# Reading a minibinder's interface with CopZ, change by change

A lone phenylalanine sits on a strand among isoleucines and a leucine, with charged and polar residues around them. This patch belongs to our target, the copper chaperone CopZ from Maribacter, and a 92-residue helical minibinder is modelled against it. Every structure and outcome here is a computed view of the interface, and none comes from the lab.

Target sequence: MGIKLFISFFFLSALSFSDISAQESTSKIVMQTPNNITHATIAIDGMACQEGCANKIGANLKEAKGVLSADISFENKNGIIVFDPTVIGLEEIEHIITNTKFNNYVYTIKSIQINKE

Starting binder: NNYPPYSEEFMDAVERGLEGLERYLEAEAGPPDPEVEMKMMILRMLYERLRRGEMSLEEFMEEVAKVLRDYPKVAEGFLRRVLEEYRRLEAQ

From the binder's helix 1, Tyr24 lies against that phenylalanine, the target's Phe83, while Arg23, Ala27 and Glu28 meet the surface nearby. Helix 4 contributes Lys73, Arg80 and Arg81. Each variant is made from the best design so far and compared with it, beginning with the starting binder.

## A27Y

Problem: How does A27Y affect the predicted thermodynamic favourability of binding?

Solution: It goes down. The binder's Ala27, in helix 1, nestles against the target's Ile112, Gln113 and Ile114. With tyrosine there, no reliable binding arrangement emerges. The helix probably lies too close to this strand to admit a ring.

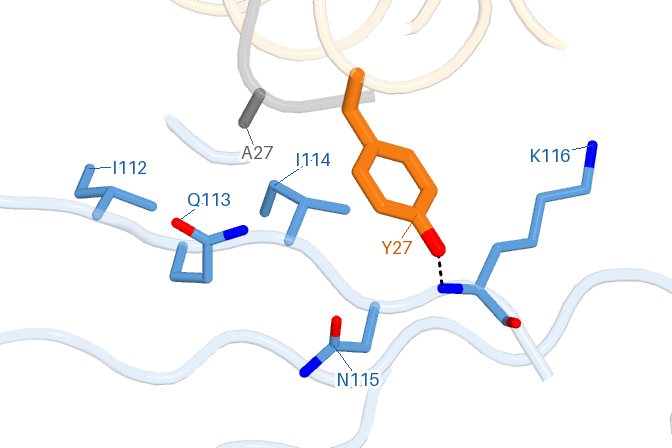
A27Y beside target residues Ile112 to Lys116, with the old side chain gray, the new one orange and the target's residues blue. Dashes in these pictures mark polar contacts in a single prediction; only those that persist from model to model count as bonds in the text.

## R81K

Problem: Hypothetically, would R81K make this binder worse or better at binding the target?

Solution: Worse, by prediction. In helix 4, the binder's Arg81 rests on the target's Ile88 and forms a salt bridge with Glu91. Lysine keeps the charge, yet the binder's placement becomes uncertain. Arginine's longer reach and flat, hydrogen-bonding tip may both matter.

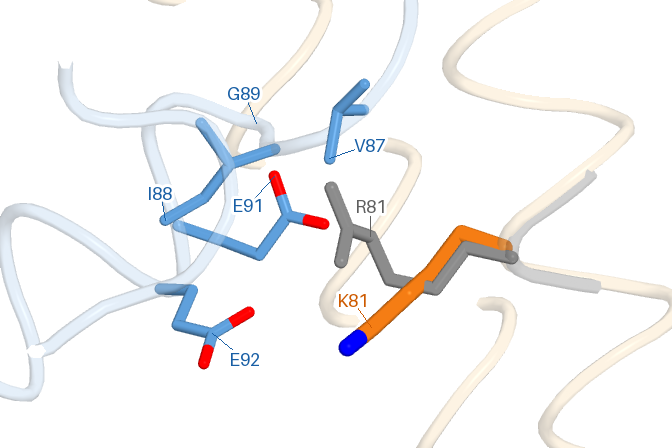
R81K near the target's Ile88, Glu91 and Glu92.

## E58R

Problem: Suppose you might order the E58R variant. Should you expect better or worse binding?

Solution: Worse; predicted binding drops. The binder's Glu58, in helix 3, has no consistent contact with the target, yet reversing its charge leaves the complex poorly defined. The contacts do not explain this.

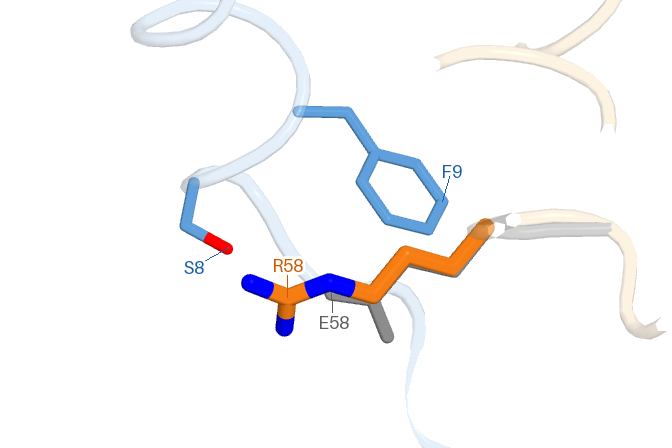
E58R with the target's Ser8 and Phe9.

## R23E

Problem: Would the R23E variant bind better or worse than the best design so far?

Solution: Worse, as modelled. The binder's Arg23, in helix 1, lies against the target's Glu94 in a salt bridge. The variant has no dependable bound position, plausibly because two negative charges would now face each other.

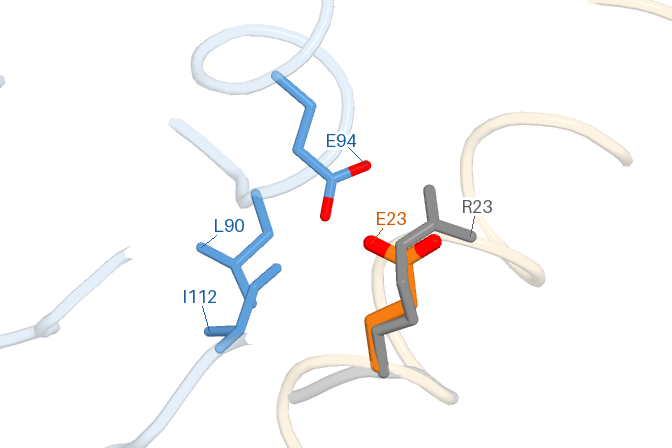
R23E near the target's Leu90, Glu94 and Ile112.

## K73V

Problem: Would the K73V variant bind more weakly or more strongly?

Solution: More strongly, the prediction says. The binder's Lys73, in helix 4, touches the target's loop residues Asn36 and Pro85. Valine keeps the Asn36 contact, the binder shifts, and its Arg81 gains a hydrogen bond to the backbone of Pro85. A shorter, uncharged side chain may let the helix settle against these loops. K73V is carried forward.

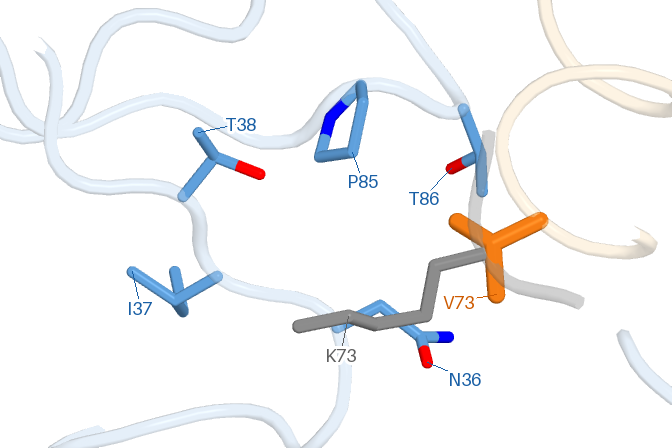
K73V beside the target's Asn36, Pro85 and Thr86.

## E28S

Problem: What does E28S do to the computed favourability of binding?

Solution: It goes up. In the K73V design, Glu28 of helix 1 forms a salt bridge with the target's Lys116. Serine only grazes Ile114 and Lys116, and the binder repositions. Exposed salt bridges often contribute little, and shedding bulk may be worth more here. The best design so far is now E28S+K73V.

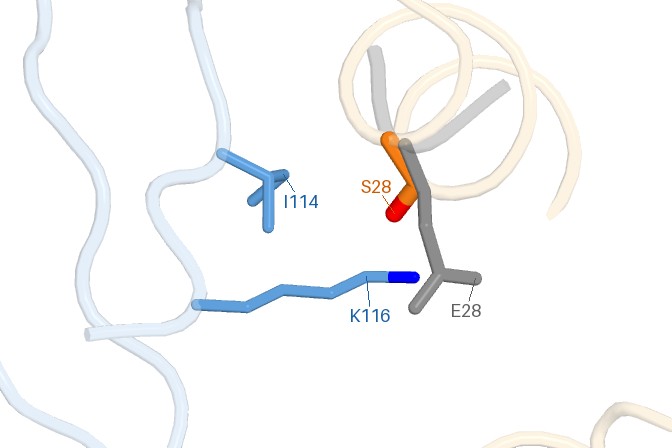
E28S beside the target's Ile114 and Lys116.

## E76A

Problem: Would E76A, in principle, make the binder worse or better?

Solution: Neither, according to the prediction. The binder's Glu76, in helix 4, merely brushes the target's Thr86. Alanine makes no lasting contact, and although the binder shifts, there was apparently little to lose. Glu76 stays.

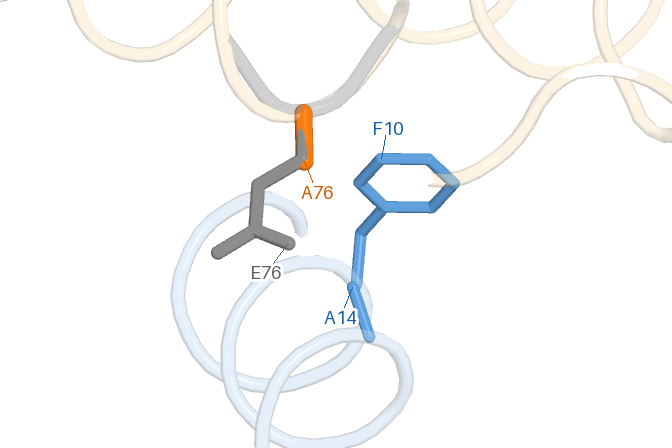
E76A with the target's Phe10 and Ala14.

## Y24L

Problem: Before ordering the Y24L variant, would you expect it to bind better or worse?

Solution: Far worse; predicted binding drops sharply. The binder's Tyr24, in helix 1, lies against the target's Thr38, Phe83, Leu90 and Ile114, and hydrogen-bonds to Thr38. With leucine, no convincing complex forms. It is hydrophobic, but lacks the broad ring and the hydroxyl that seem to suit this patch.

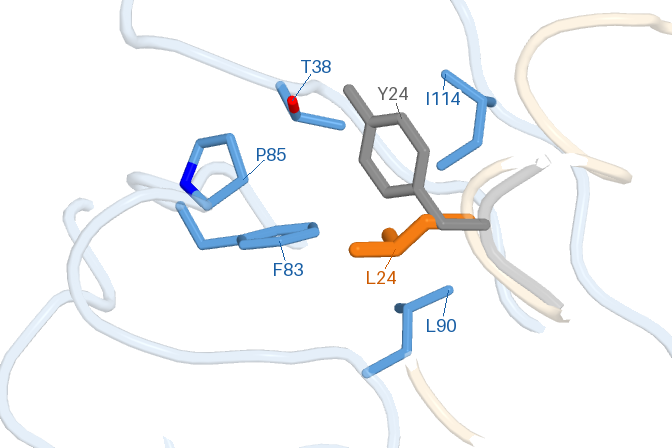
Y24L among the target's Thr38, Phe83, Leu90 and Ile114.

## Y24V

Problem: Would the Y24V variant bind better or worse than the best design so far?

Solution: Far worse, as computed. Where the binder's tyrosine spans the hydrophobic patch to reach the target's Thr38, valine yields no settled arrangement. Shorter still than leucine, it probably leaves much of the patch uncovered.

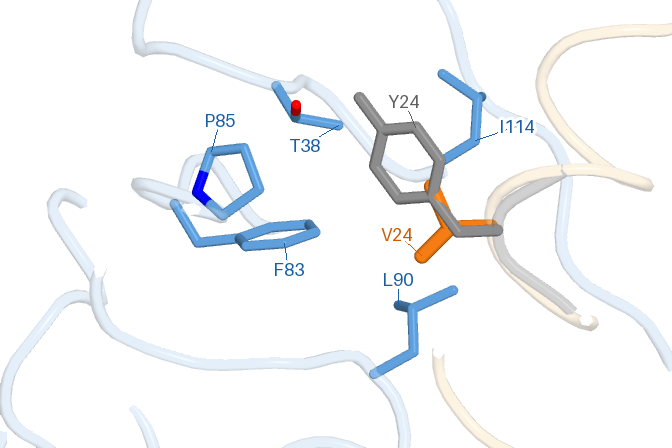
Y24V among the target's Thr38, Phe83, Leu90 and Ile114.

## Y24R

Problem: Would binding be weaker or stronger with Y24R?

Solution: Much weaker, by prediction. Arginine has length and can donate hydrogen bonds, but the binder again finds no secure position. It would bring a charge against the target's Phe83, Leu90 and Ile114. Together, these replacements suggest that neither hydrophobicity nor reach alone can stand in for tyrosine.

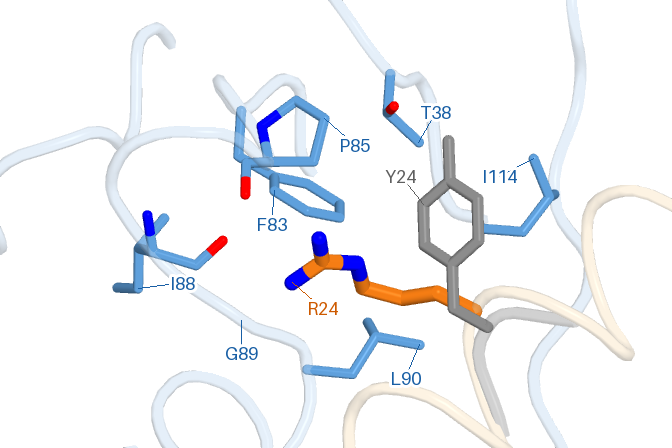
Y24R among the target's Thr38, Phe83, Leu90 and Ile114.

## R23E in the E28S+K73V design

Problem: In this background, how does R23E affect the modelled favourability of binding?

Solution: It goes down steeply. The binder's Arg23 still pairs with the target's Glu94, and glutamate once more leaves the docking uncertain. The same likely repulsion applies, and the changes adopted since do not make up for it.

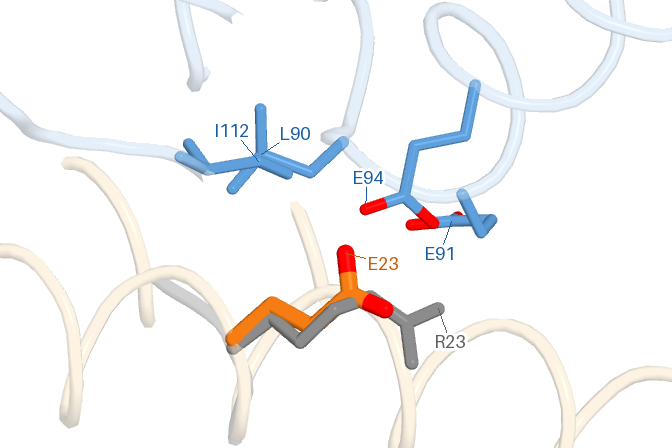
R23E near the target's Leu90, Glu91, Glu94 and Ile112.

## G17H

Problem: Hypothetically, would G17H make binding worse or better?

Solution: Better, in the prediction. The binder's Gly17, in helix 1, scarcely reaches the target's Glu91. Histidine lies against that glutamate and hydrogen-bonds to it, and as the binder shifts, its Arg16 meets Glu91 too. A hydrogen-bond donor seems well suited to this acidic spot. The best design so far becomes G17H+E28S+K73V.

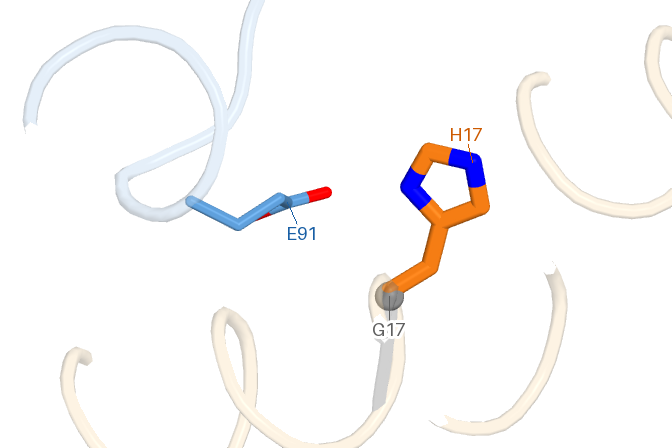
G17H beside the target's Glu91.

## R16A

Problem: If you ordered the R16A variant, should you expect better or worse binding?

Solution: Worse; computed binding drops. The binder's Arg16, in helix 1, rests against the target's Glu91, which alanine hardly reaches. The binder moves and its Val73 picks up contact with the target's Asn36, but that apparently cannot replace a long, positive side chain beside the glutamate.

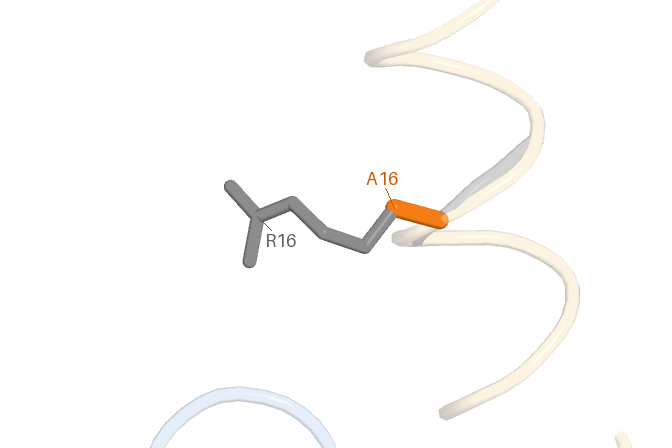
R16A, with no target residue close enough to be drawn.

## S28L

Problem: Would the S28L variant bind better or worse than the best design so far?

Solution: Far worse, as predicted. Like the binder's Ser28, leucine only skims the target's Ile114 and Lys116. The binder shifts: its Val73 trades the target's Pro85 for Asn36, and its Arg80 hydrogen-bonds to the backbone of Thr86. Added bulk may disturb the fit, though these contacts do not explain so large a drop.

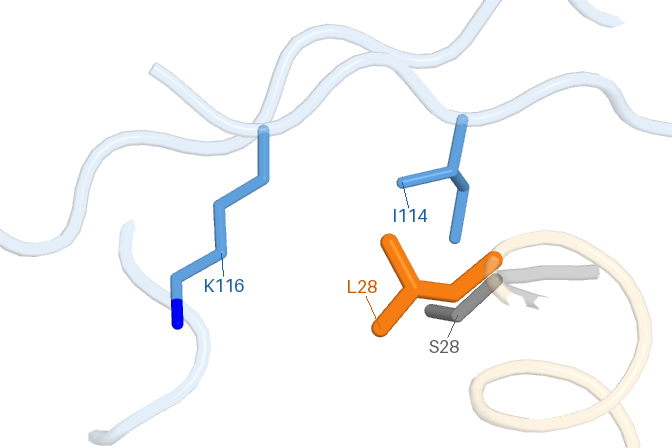
S28L beside the target's Ile114 and Lys116.

## R80N

Problem: Would the R80N variant bind more weakly or more strongly?

Solution: Probably neither; the predictions are roughly equal. The binder's Arg80, in helix 4, only lightly touches the target's Thr86 in this design, and asparagine does likewise. The binder's His17 loses its packing against the target's Glu91, with no evident cost overall. Position 80 seems peripheral, and Arg80 stays.

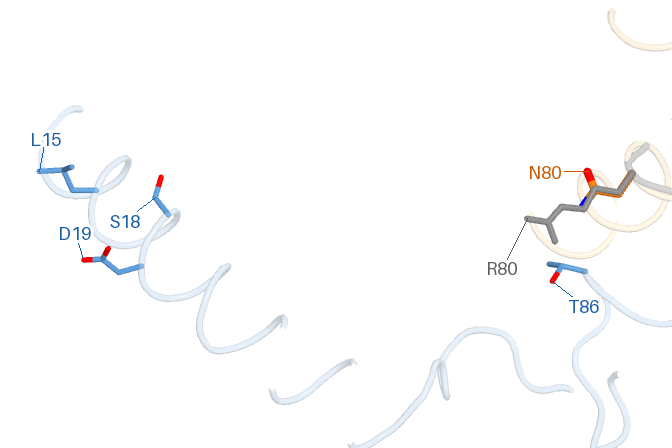
R80N with the target's Leu15, Ser18, Asp19 and Thr86.

## S28H

Problem: How does the predicted favourability of binding respond to S28H?

Solution: It goes down. Histidine presses against the target's Ile114 and Lys116, which serine only grazes. The binder shifts and its Arg80 gains a hydrogen bond to the backbone of the target's Thr86, but its Tyr24 loses contact with Phe83. Extra contact at the edge may come at the centre's expense. With glutamate, leucine and histidine all trailing serine, small size seems to be what counts.

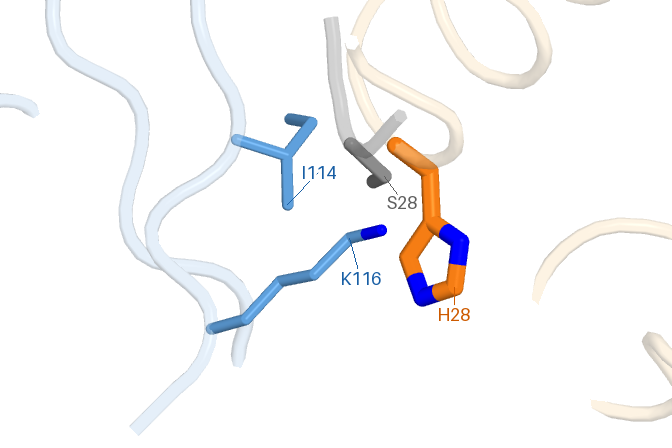
S28H beside the target's Ile114 and Lys116.

## G77A

Problem: Would G77A, hypothetically, leave the binder worse or better?

Solution: Far worse, as modelled. The binder's Gly77, in helix 4, sits just within reach of the target's Pro85 and Thr86. Alanine adds only a methyl group and usually favours a helix, yet no trustworthy complex results. The target's loop probably passes too close to leave room for it.

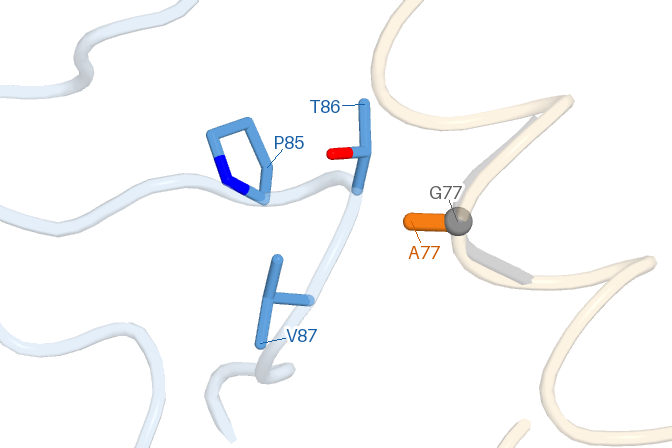
G77A beside the target's Pro85, Thr86 and Val87.

## V73N

Problem: You are weighing an order for the V73N variant. Is it expected to bind better or worse?

Solution: Neither; predicted binding is about the same. In this design the binder's Val73 rests on the target's Pro85. Asparagine instead contacts Asn36 and Thr86 and hydrogen-bonds to Asn36, while the binder shifts and its Arg81 loses the hydrogen bond to Pro85's backbone. Gains and losses may cancel, and Val73 stays.

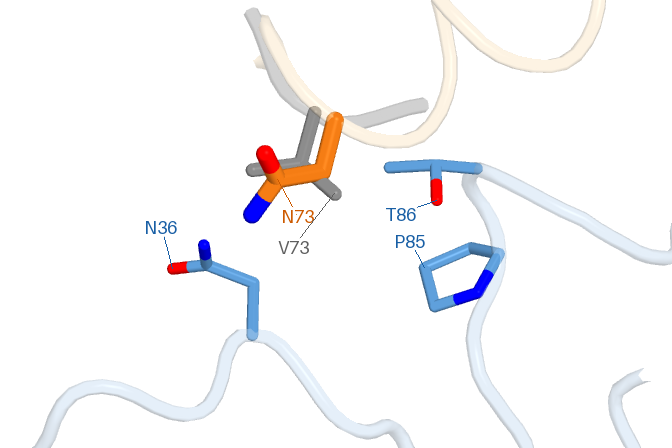
V73N beside the target's Asn36, Pro85 and Thr86.

## What this target wants from a binder

The best design overall is G17H+E28S+K73V. It is predicted to bind far better than the starting binder, with a confidently modelled interface.

Final binder: NNYPPYSEEFMDAVERHLEGLERYLEASAGPPDPEVEMKMMILRMLYERLRRGEMSLEEFMEEVAKVLRDYPVVAEGFLRRVLEEYRRLEAQ

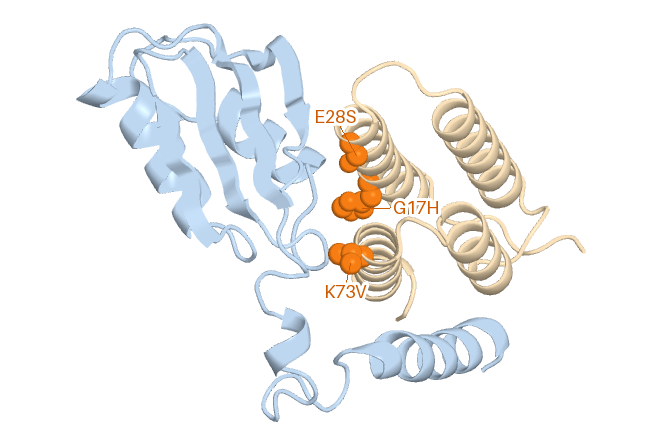
The whole final complex, with the target pale blue, the binder pale orange and the side chains that differ from the start as orange spheres.

At the centre, the predictions favour tyrosine at binder position 24, covering the target's Phe83, Leu90 and Ile114 and hydrogen-bonding to Thr38. Toward the target's acidic helix, they favour positive charges and hydrogen-bond donors: the binder's Arg23 for Glu94, and its Arg16, His17 and Arg81 for Glu91. Arg81 also hydrogen-bonds to the backbone of the target's Pro85.

Where the chains run close, the predictions favour small binder residues: Gly77 by the target's loop, Ser28 at the edge, and Ala27, whose backbone hydrogen-bonds to that of the target's Ile114 in the final design. Position 73 suits a compact, uncharged side chain, either valine or asparagine, while positions 76 and 80 tolerate the changes tried.

The predictions argue against replacing Tyr24, reversing the charge at 23 or 58, trimming Arg16, swapping Arg81 for lysine, and adding bulk at 27, 28 or 77.